# Side-chain swaps in a nanobody against a phage terminase subunit

The target was a bacterial P27 family phage terminase small subunit.

Target sequence: MKNSEKTPKPPQNLSLSARKAWKTLILEYQIEDAAGLRLLGEFCHALDRAEEARAKIRDEGTTFKDRFGQLRENPSVAVERGSVQTMLACLKSLNLDLEPLQPRPGRPPGK

Starting nanobody sequence: QVQLVESGGGMVQPGGSLRLSCAASGFRFRGYNMAWVRRAPGKGPEWVSTISGLVGTTYYADSVKGRFTISRDNAKNTLYLQMNSLKPEDTALYYCARGRFLGLLFSVSDVVYWGQGTQVTVSS

A model of the two together, with the target as the first chain:
């Protein structure tokens, strides 16, 4: 049987997905100190917000027409963006060695 | 130096199965949501499926739901697509796709890096 009982308890009110991320990141990066665990908790809450926003974007699209017929950005896009920014800030403060994002147009090959 | 190399394509009869693989290198694979995108003959690219990097949450286009299964092996830096109950309309060039670190990947416009593609042909 697995020895998973040594992992520090995750914060209250995390989704199943965020609790998996908590356990995975502690085990992979061996996060043990109180400051690191607090930052990981903030990361996991932001992950939940990002995942919730992503589900809404998947269902509703990135834009919608308001009651005046004007095209508007889905508010969940801003929530997703802010949540990802929080996640990145937490990882940077945890001093994890992750690659920065590489922005570019998403064009398929073979046009 | 990001590289995405697809394999496993081929010709199958309707109802058949194929398993696609994508070998990824040049980046920390676990931190990225990964996707399959396909381009049917004479058509634009179509998002097929996404799997998240940290947790493994999966998303599927309605056209493939219940028939395709996306998976990943973070230890081997490999993305997979198990395709069952294949139909002639699944005929396409299938691309491994990577988005931004931790970012959305539900559409072609979210893709940052592409592989070369592997051809899947389903004869009717």

The structures and binding effects described here may be plausible, but all were computed rather than measured.

## L104Y/F106Y

The CDR3 mutant L104Y/F106Y was inferior by the score to the starting nanobody, which remained the reference. Binder L104 had rested against target R54, I57 and E80, and binder F106 against target R54 and R58. The mutant could not be placed reliably on the target. Two bulky, hydroxyl-bearing rings may have crowded this helical surface, but neither swap could be blamed alone.

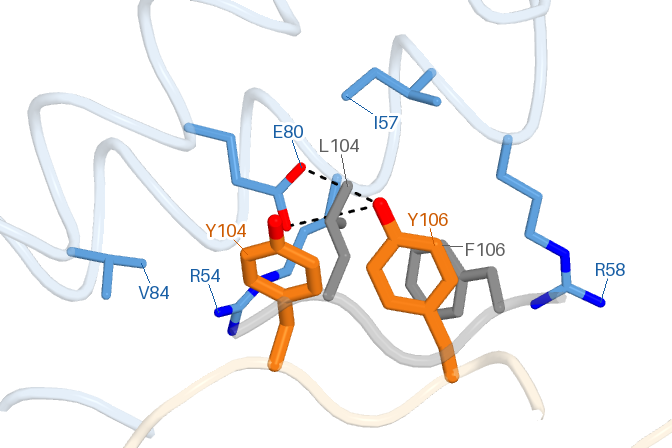
L104Y/F106Y near target R54, I57, R58, E80 and V84, with old side chains in gray, new ones in orange and target residues in blue. The close-ups each come from a single predicted structure, whose polar contacts are dashed; only those that persist from model to model count as bonds in the text.

## F106L

F106L, in CDR3, proved far superior by the score and became the reference. Leucine kept the ring's contacts with target R54 and R58 and added target I57. The pose shifted, binder D62 formed a salt bridge with target R58, and binder R28 reached target E99.

Arginine carries its charge on a hydrocarbon stem that can accept nonpolar packing. The smaller leucine probably fitted among these stems and the isoleucine better than a flat ring did.

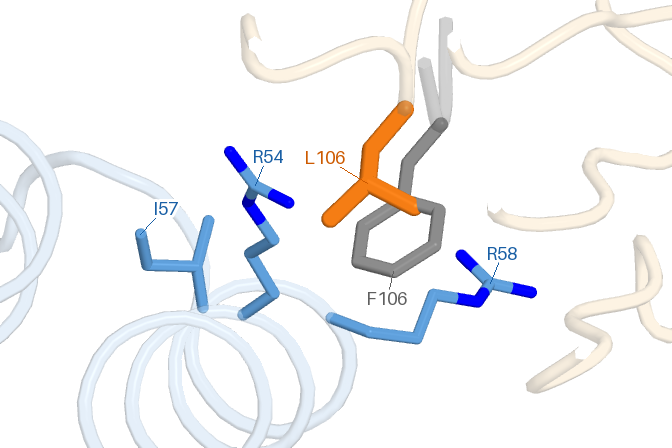
F106L beside target R54, I57 and R58.

## L102V

With L102V in CDR3, the nanobody was far inferior by the score. Binder L102 had nestled against target M87 and L88 while its backbone hydrogen-bonded to target R54. No dependable pose emerged for the mutant. Valine is also hydrophobic, but it is shorter and branches next to the backbone, so it may have failed to fill the site.

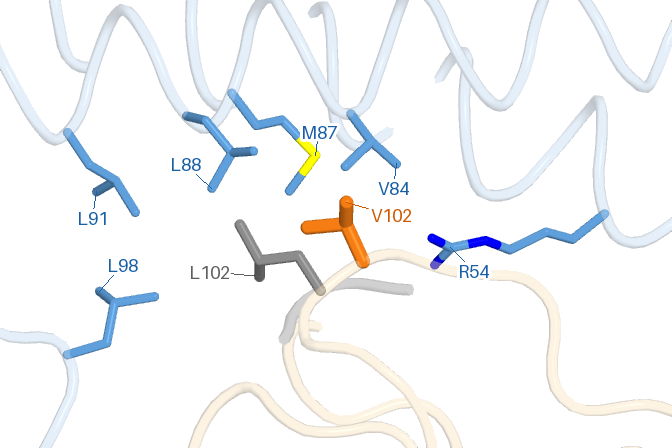
L102V laid onto the earlier pose, with target R54, M87 and L88 among its neighbors.

## N33L/F101P

The double swap N33L/F101P was far inferior to the reference by the score. In CDR1, N33 had only grazed target R54, whereas F101 in CDR3 had covered target L88, L91 and L98. The mutant's placement was uncertain. Removing the ring may have left those leucines without a sufficient partner in this background, although the pair of swaps did not isolate that effect.

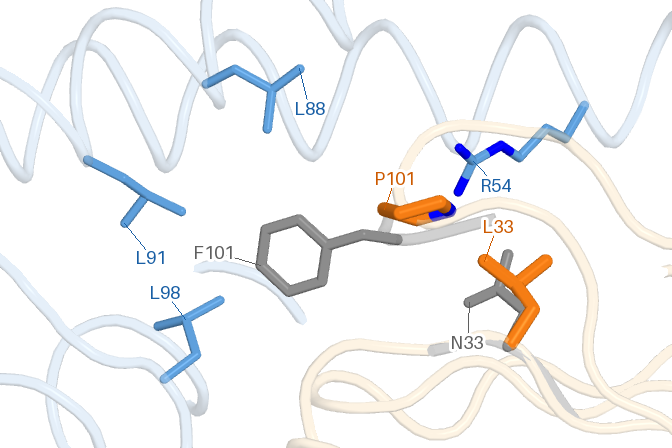
N33L/F101P superimposed on the earlier pose, near target R54, L88, L91 and L98.

## Y59T

By the score, the CDR2 swap Y59T was far inferior. The tyrosine had lain across target R54, A55 and R58, and no trustworthy pose was found with threonine. A short side chain presumably could not span that stretch of helix or put its hydroxyl in the same place.

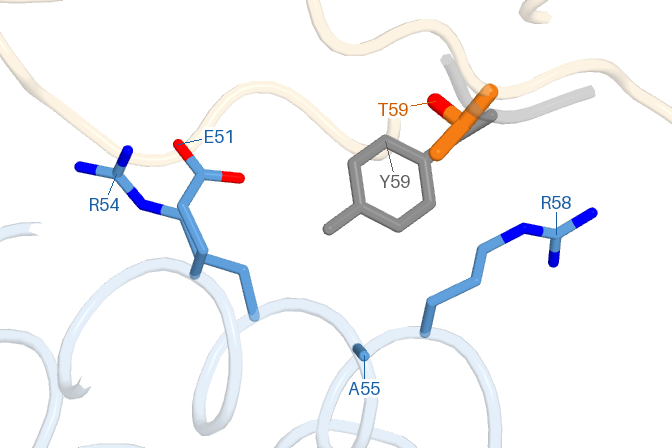
Y59T alongside target E51, R54, A55 and R58.

## G103V

G103V, in CDR3, gave a mutant far inferior by the score. The glycine had only brushed target R54 and E80, and the mutant had no well-defined pose. Glycine fits tight spaces and allows backbone angles that valine disfavors, so the swap may have crowded the target or distorted the loop.

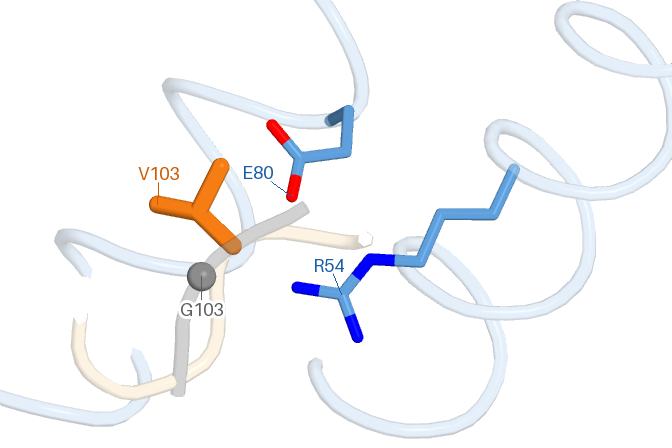
G103V laid onto the earlier pose, next to target R54 and E80.

## L102W

The CDR3 mutant L102W came out far inferior by the score. Leucine's contacts with target M87 and L88, and its backbone hydrogen bond to target R54, gave way to an unresolved arrangement. Since both smaller valine and larger tryptophan fared badly, this site appeared to select for size and shape as well as hydrophobicity.

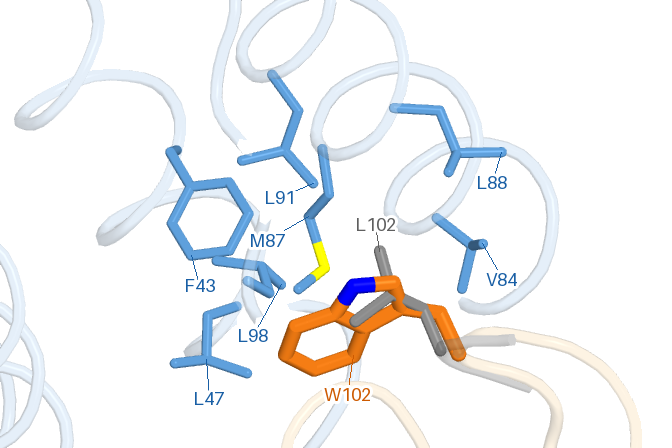
L102W on the earlier pose, amid target F43, L47, V84, M87, L88, L91 and L98.

## F27S/L106Q

Combining F27S in CDR1 with L106Q in CDR3 left the nanobody far inferior by the score. Binder F27 had scarcely met target E99, while binder L106 had sat against target R54, I57 and R58. The new contacts could not be assigned. Glutamine's amide may have been costly to bury, or losing the phenylalanine may have unsettled CDR1.

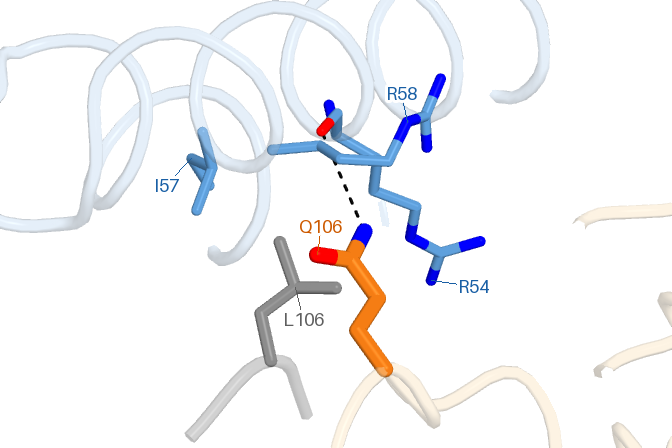
L106Q with target R54, I57 and R58.

## Y59F

Y59F, in CDR2, was far inferior by the score. Phenylalanine touched target R54, A55 and R58 just as tyrosine had, so the contacts did not explain the drop. Together with Y59T, the result suggested that neither a ring nor a hydroxyl sufficed alone.

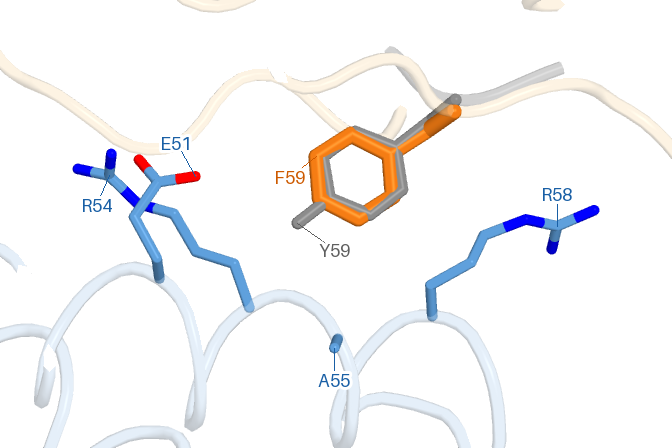
Y59F facing target E51, R54, A55 and R58.

## G31F/N33L

The CDR1 mutant G31F/N33L was far superior by the score and replaced the reference, carrying F106L forward. Binder G31 had hardly reached target L98, but phenylalanine engaged target L25, Y29 and L91. Binder L33 turned asparagine's glancing contact with target R54 into real packing. Both swaps plausibly helped by burying nonpolar surface, and this mutant did not separate their shares.

Elsewhere, binder R28 traded its contact with target E99 for a hydrogen bond to the backbone of target L96. Binder F101 lost target L98, and binder L106 lost target R54.

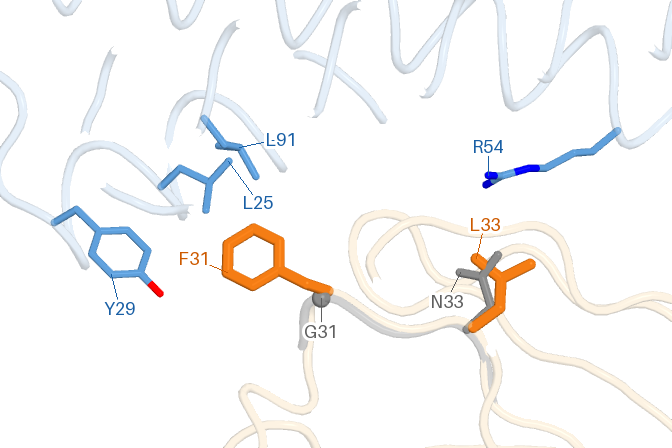
G31F/N33L near target L25, Y29, R54 and L91, with the old binder laid onto the new pose.

## S52D

The CDR2 swap S52D was about level with the reference by the score and was not kept. Serine had lightly touched target E51, and aspartate put a second negative charge close to it. Binder R28 also gained a hydrogen bond to target Y29. Any repulsion was apparently mild or offset.

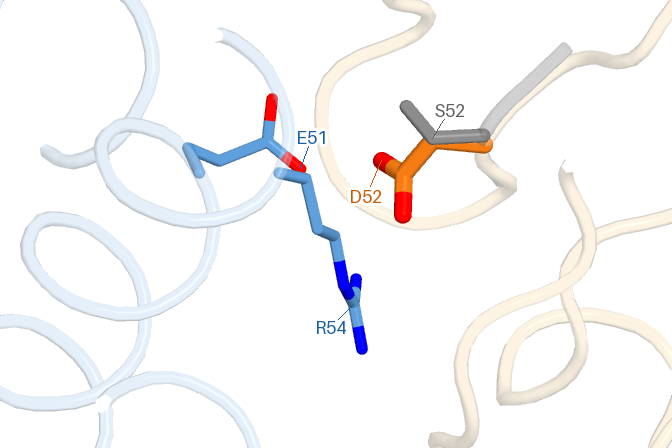
S52D beside target E51 and R54.

## G26R

G26R, in CDR1, made essentially no difference by the score, so the reference stood. Neither glycine nor arginine held a lasting contact with the target, which probably explained the tolerance. A new hydrogen bond from the backbone of binder R28 to target E99 brought no evident benefit.

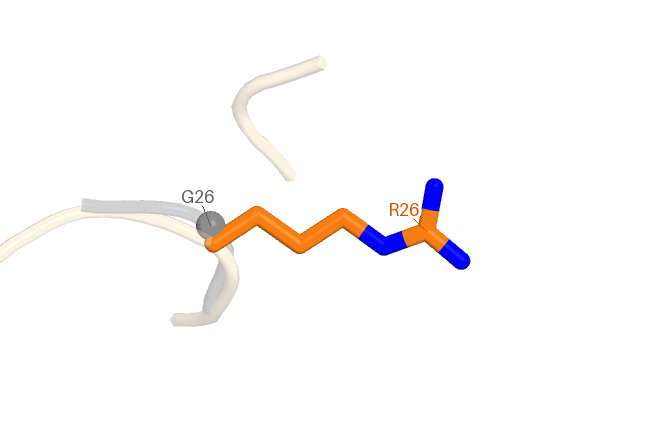
G26R, with no target residue close enough to be drawn.

## R28Y

By the score, the CDR1 mutant R28Y was comparable to the reference, and it was not adopted. Arginine had leaned on target D97 and hydrogen-bonded to the backbone of target L96 and D97. Tyrosine instead lay along D97, L98 and E99 of that target loop, and binder F101 regained target L98. Broader packing seemed to compensate for the lost hydrogen bonds.

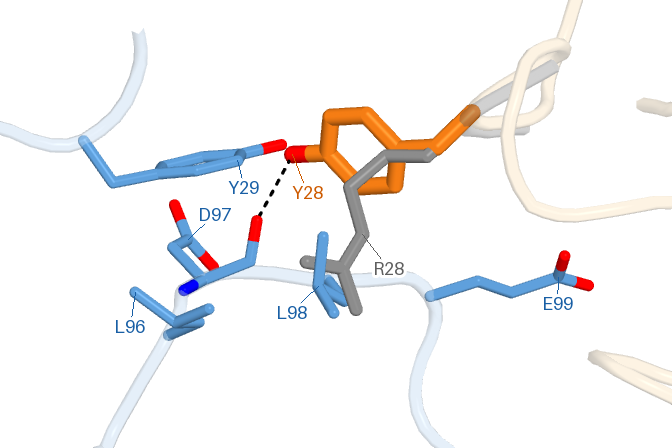
R28Y with target Y29, L96, D97, L98 and E99.

## L104G/Y113E

The CDR3 pair L104G/Y113E was inferior by the score. Glycine gave up leucine's packing against target R54, although its backbone hydrogen-bonded to target E80 and binder L106 recovered contact with target R54. Binder position 113 had no steady target partner before or after. Lost packing or a looser loop could have been responsible, but an indirect effect of the glutamate remained possible.

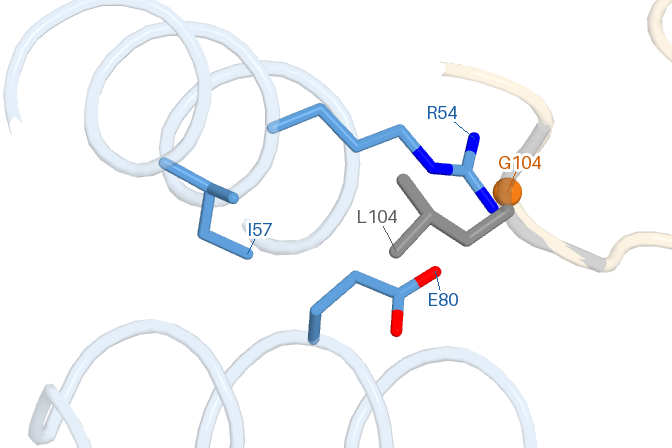
L104G near target R54, I57 and E80.

## S52K

S52K, in CDR2, turned out far inferior by the score. Serine had just reached target E51, and the lysine mutant yielded no credible pose, despite offering the opposite charge. Because the short aspartate had been tolerated, limited room was a likelier explanation than charge pairing.

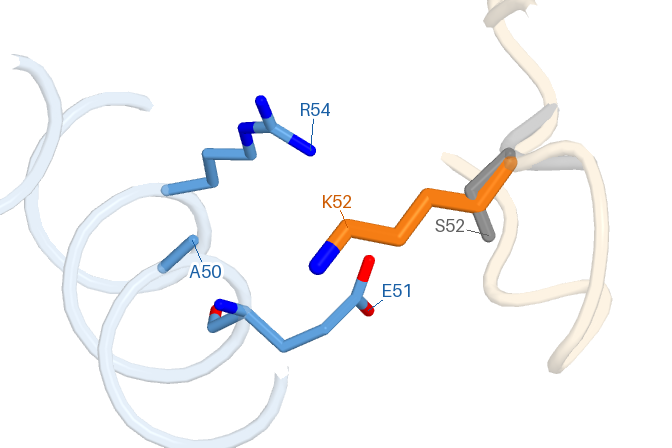
S52K overlaid on the earlier pose, by target A50, E51 and R54.

## L54N

The CDR2 swap L54N made the nanobody far inferior by the score. Binder L54 had pressed against target F43 and L47, and the mutant's position was left in doubt. Asparagine is close to leucine in size, but these nonpolar side chains probably offered its amide nothing to replace hydrogen bonds with water.

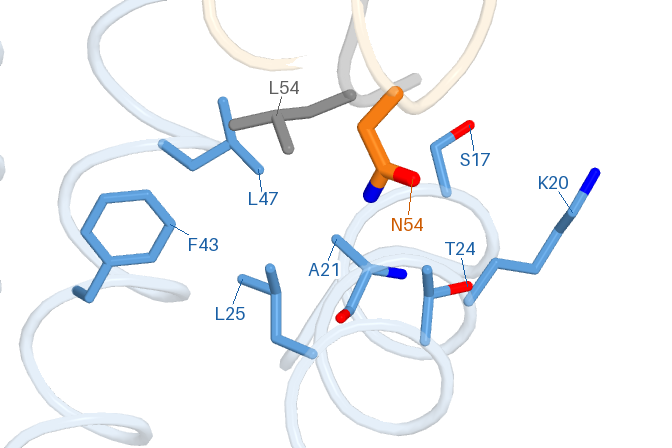
L54N on the earlier pose, with target residues including A21, L25, F43 and L47.

## F101P

F101P, in CDR3, was superior by the score and joined G31F, N33L and F106L in the reference. Phenylalanine had contacted target L88 and L91, whereas proline met target loop residues L98 and E99. Binder R28 and F31 also gained target L98, and binder R98 formed a salt bridge with target E99. The hydrogen bond from binder R28 to the backbone of target L96 was lost.

This mutant differed from the far inferior N33L/F101P mutant only by G31F. With binder F31 covering target L91, the ring at position 101 had probably become dispensable, letting the compact proline settle against the loop. The value of a swap can depend on its neighbors.

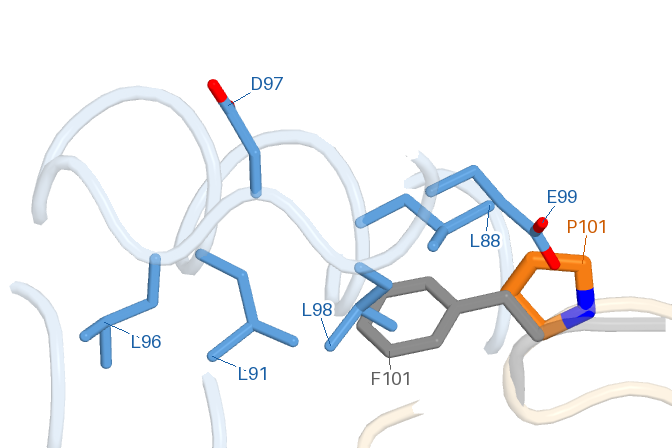
F101P among target L88, L91, L96, D97, L98 and E99.

## R30I/L104V

R30I/L104V roughly matched the reference by the score and was not retained. In CDR1, isoleucine replaced a salt bridge to target E28 with a faint touch on target T24. In CDR3, valine kept the packing against target R54 and the backbone hydrogen bond to target E80, while exchanging side-chain contact with target I57 for E80. Binder K65 also came near the like-charged target R58. Unless the swaps offset each other, neither the salt bridge nor leucine's extra length appeared essential.

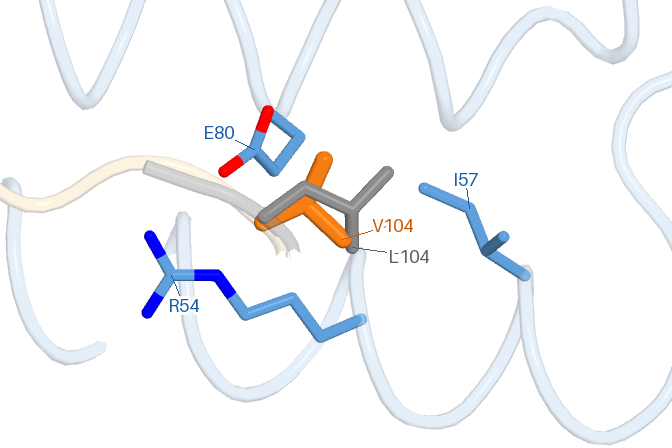
L104V next to target R54, I57 and E80.

## L54M/P101N

The mutant L54M/P101N was far inferior by the score. In CDR2, L54 had adjoined target F43 and L47, and in CDR3, P101 had adjoined target L98 and E99. No reliable pose remained. Flexible methionine may have fitted less snugly, or asparagine may have removed proline's packing and its restraint on the loop.

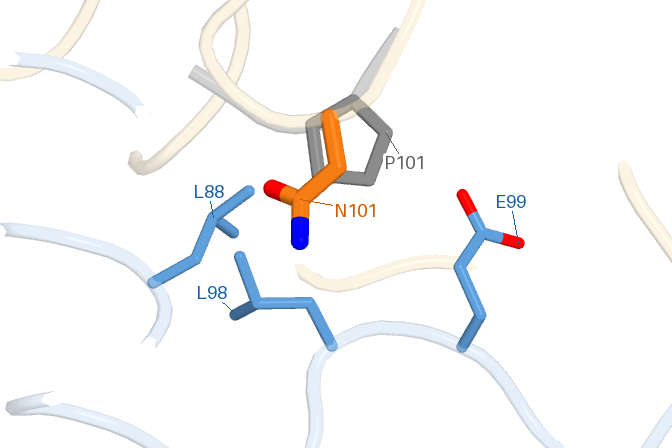
P101N laid onto the earlier pose, near target L88, L98 and E99.

## G31F/N33L/F101P/F106L

The best design overall carried G31F/N33L/F101P/F106L. It was far superior to the starting nanobody by the score, and its interface was predicted with confidence.

Final nanobody sequence: QVQLVESGGGMVQPGGSLRLSCAASGFRFRFYLMAWVRRAPGKGPEWVSTISGLVGTTYYADSVKGRFTISRDNAKNTLYLQMNSLKPEDTALYYCARGRPLGLLLSVSDVVYWGQGTQVTVSS

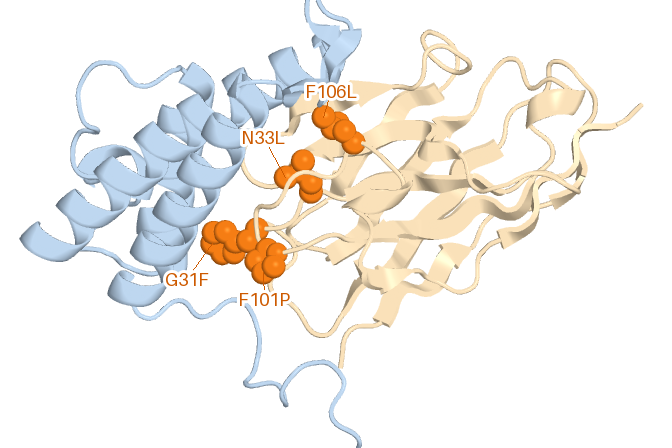
The whole final complex, with the target in pale blue, the binder in pale orange and the side chains that differ from the start as orange spheres.

## What this target wants from a binder

The predictions favored closely fitted nonpolar side chains over the target's hydrophobic helical surface. Binder F31 supplied a ring for target L25, Y29, F43, L91 and L98. Binder L54 covered target F43 and L47, and binder L102 reached target F43, M87, L88 and L98. With F31 present, proline was preferred at binder position 101, alongside a salt bridge from binder R98 to target E99.

Around target R54, I57 and R58, the favored binder had leucines at 33 and 106, tyrosine at 59 and an aliphatic residue at 104, with D62 supplying a countercharge. Binder position 52 appeared to need a short side chain, and 103 was best left as glycine. Binder positions 26, 28 and probably 30 were more forgiving.

The predictions argued against resizing binder L102, trimming Y59 or adding bulk at 52 or 103. They also disfavored a polar amide at binder position 54 and, less certainly because those swaps came in pairs, at 101 and 106. Overall, predicted binding depended more on nonpolar fit than on added charge.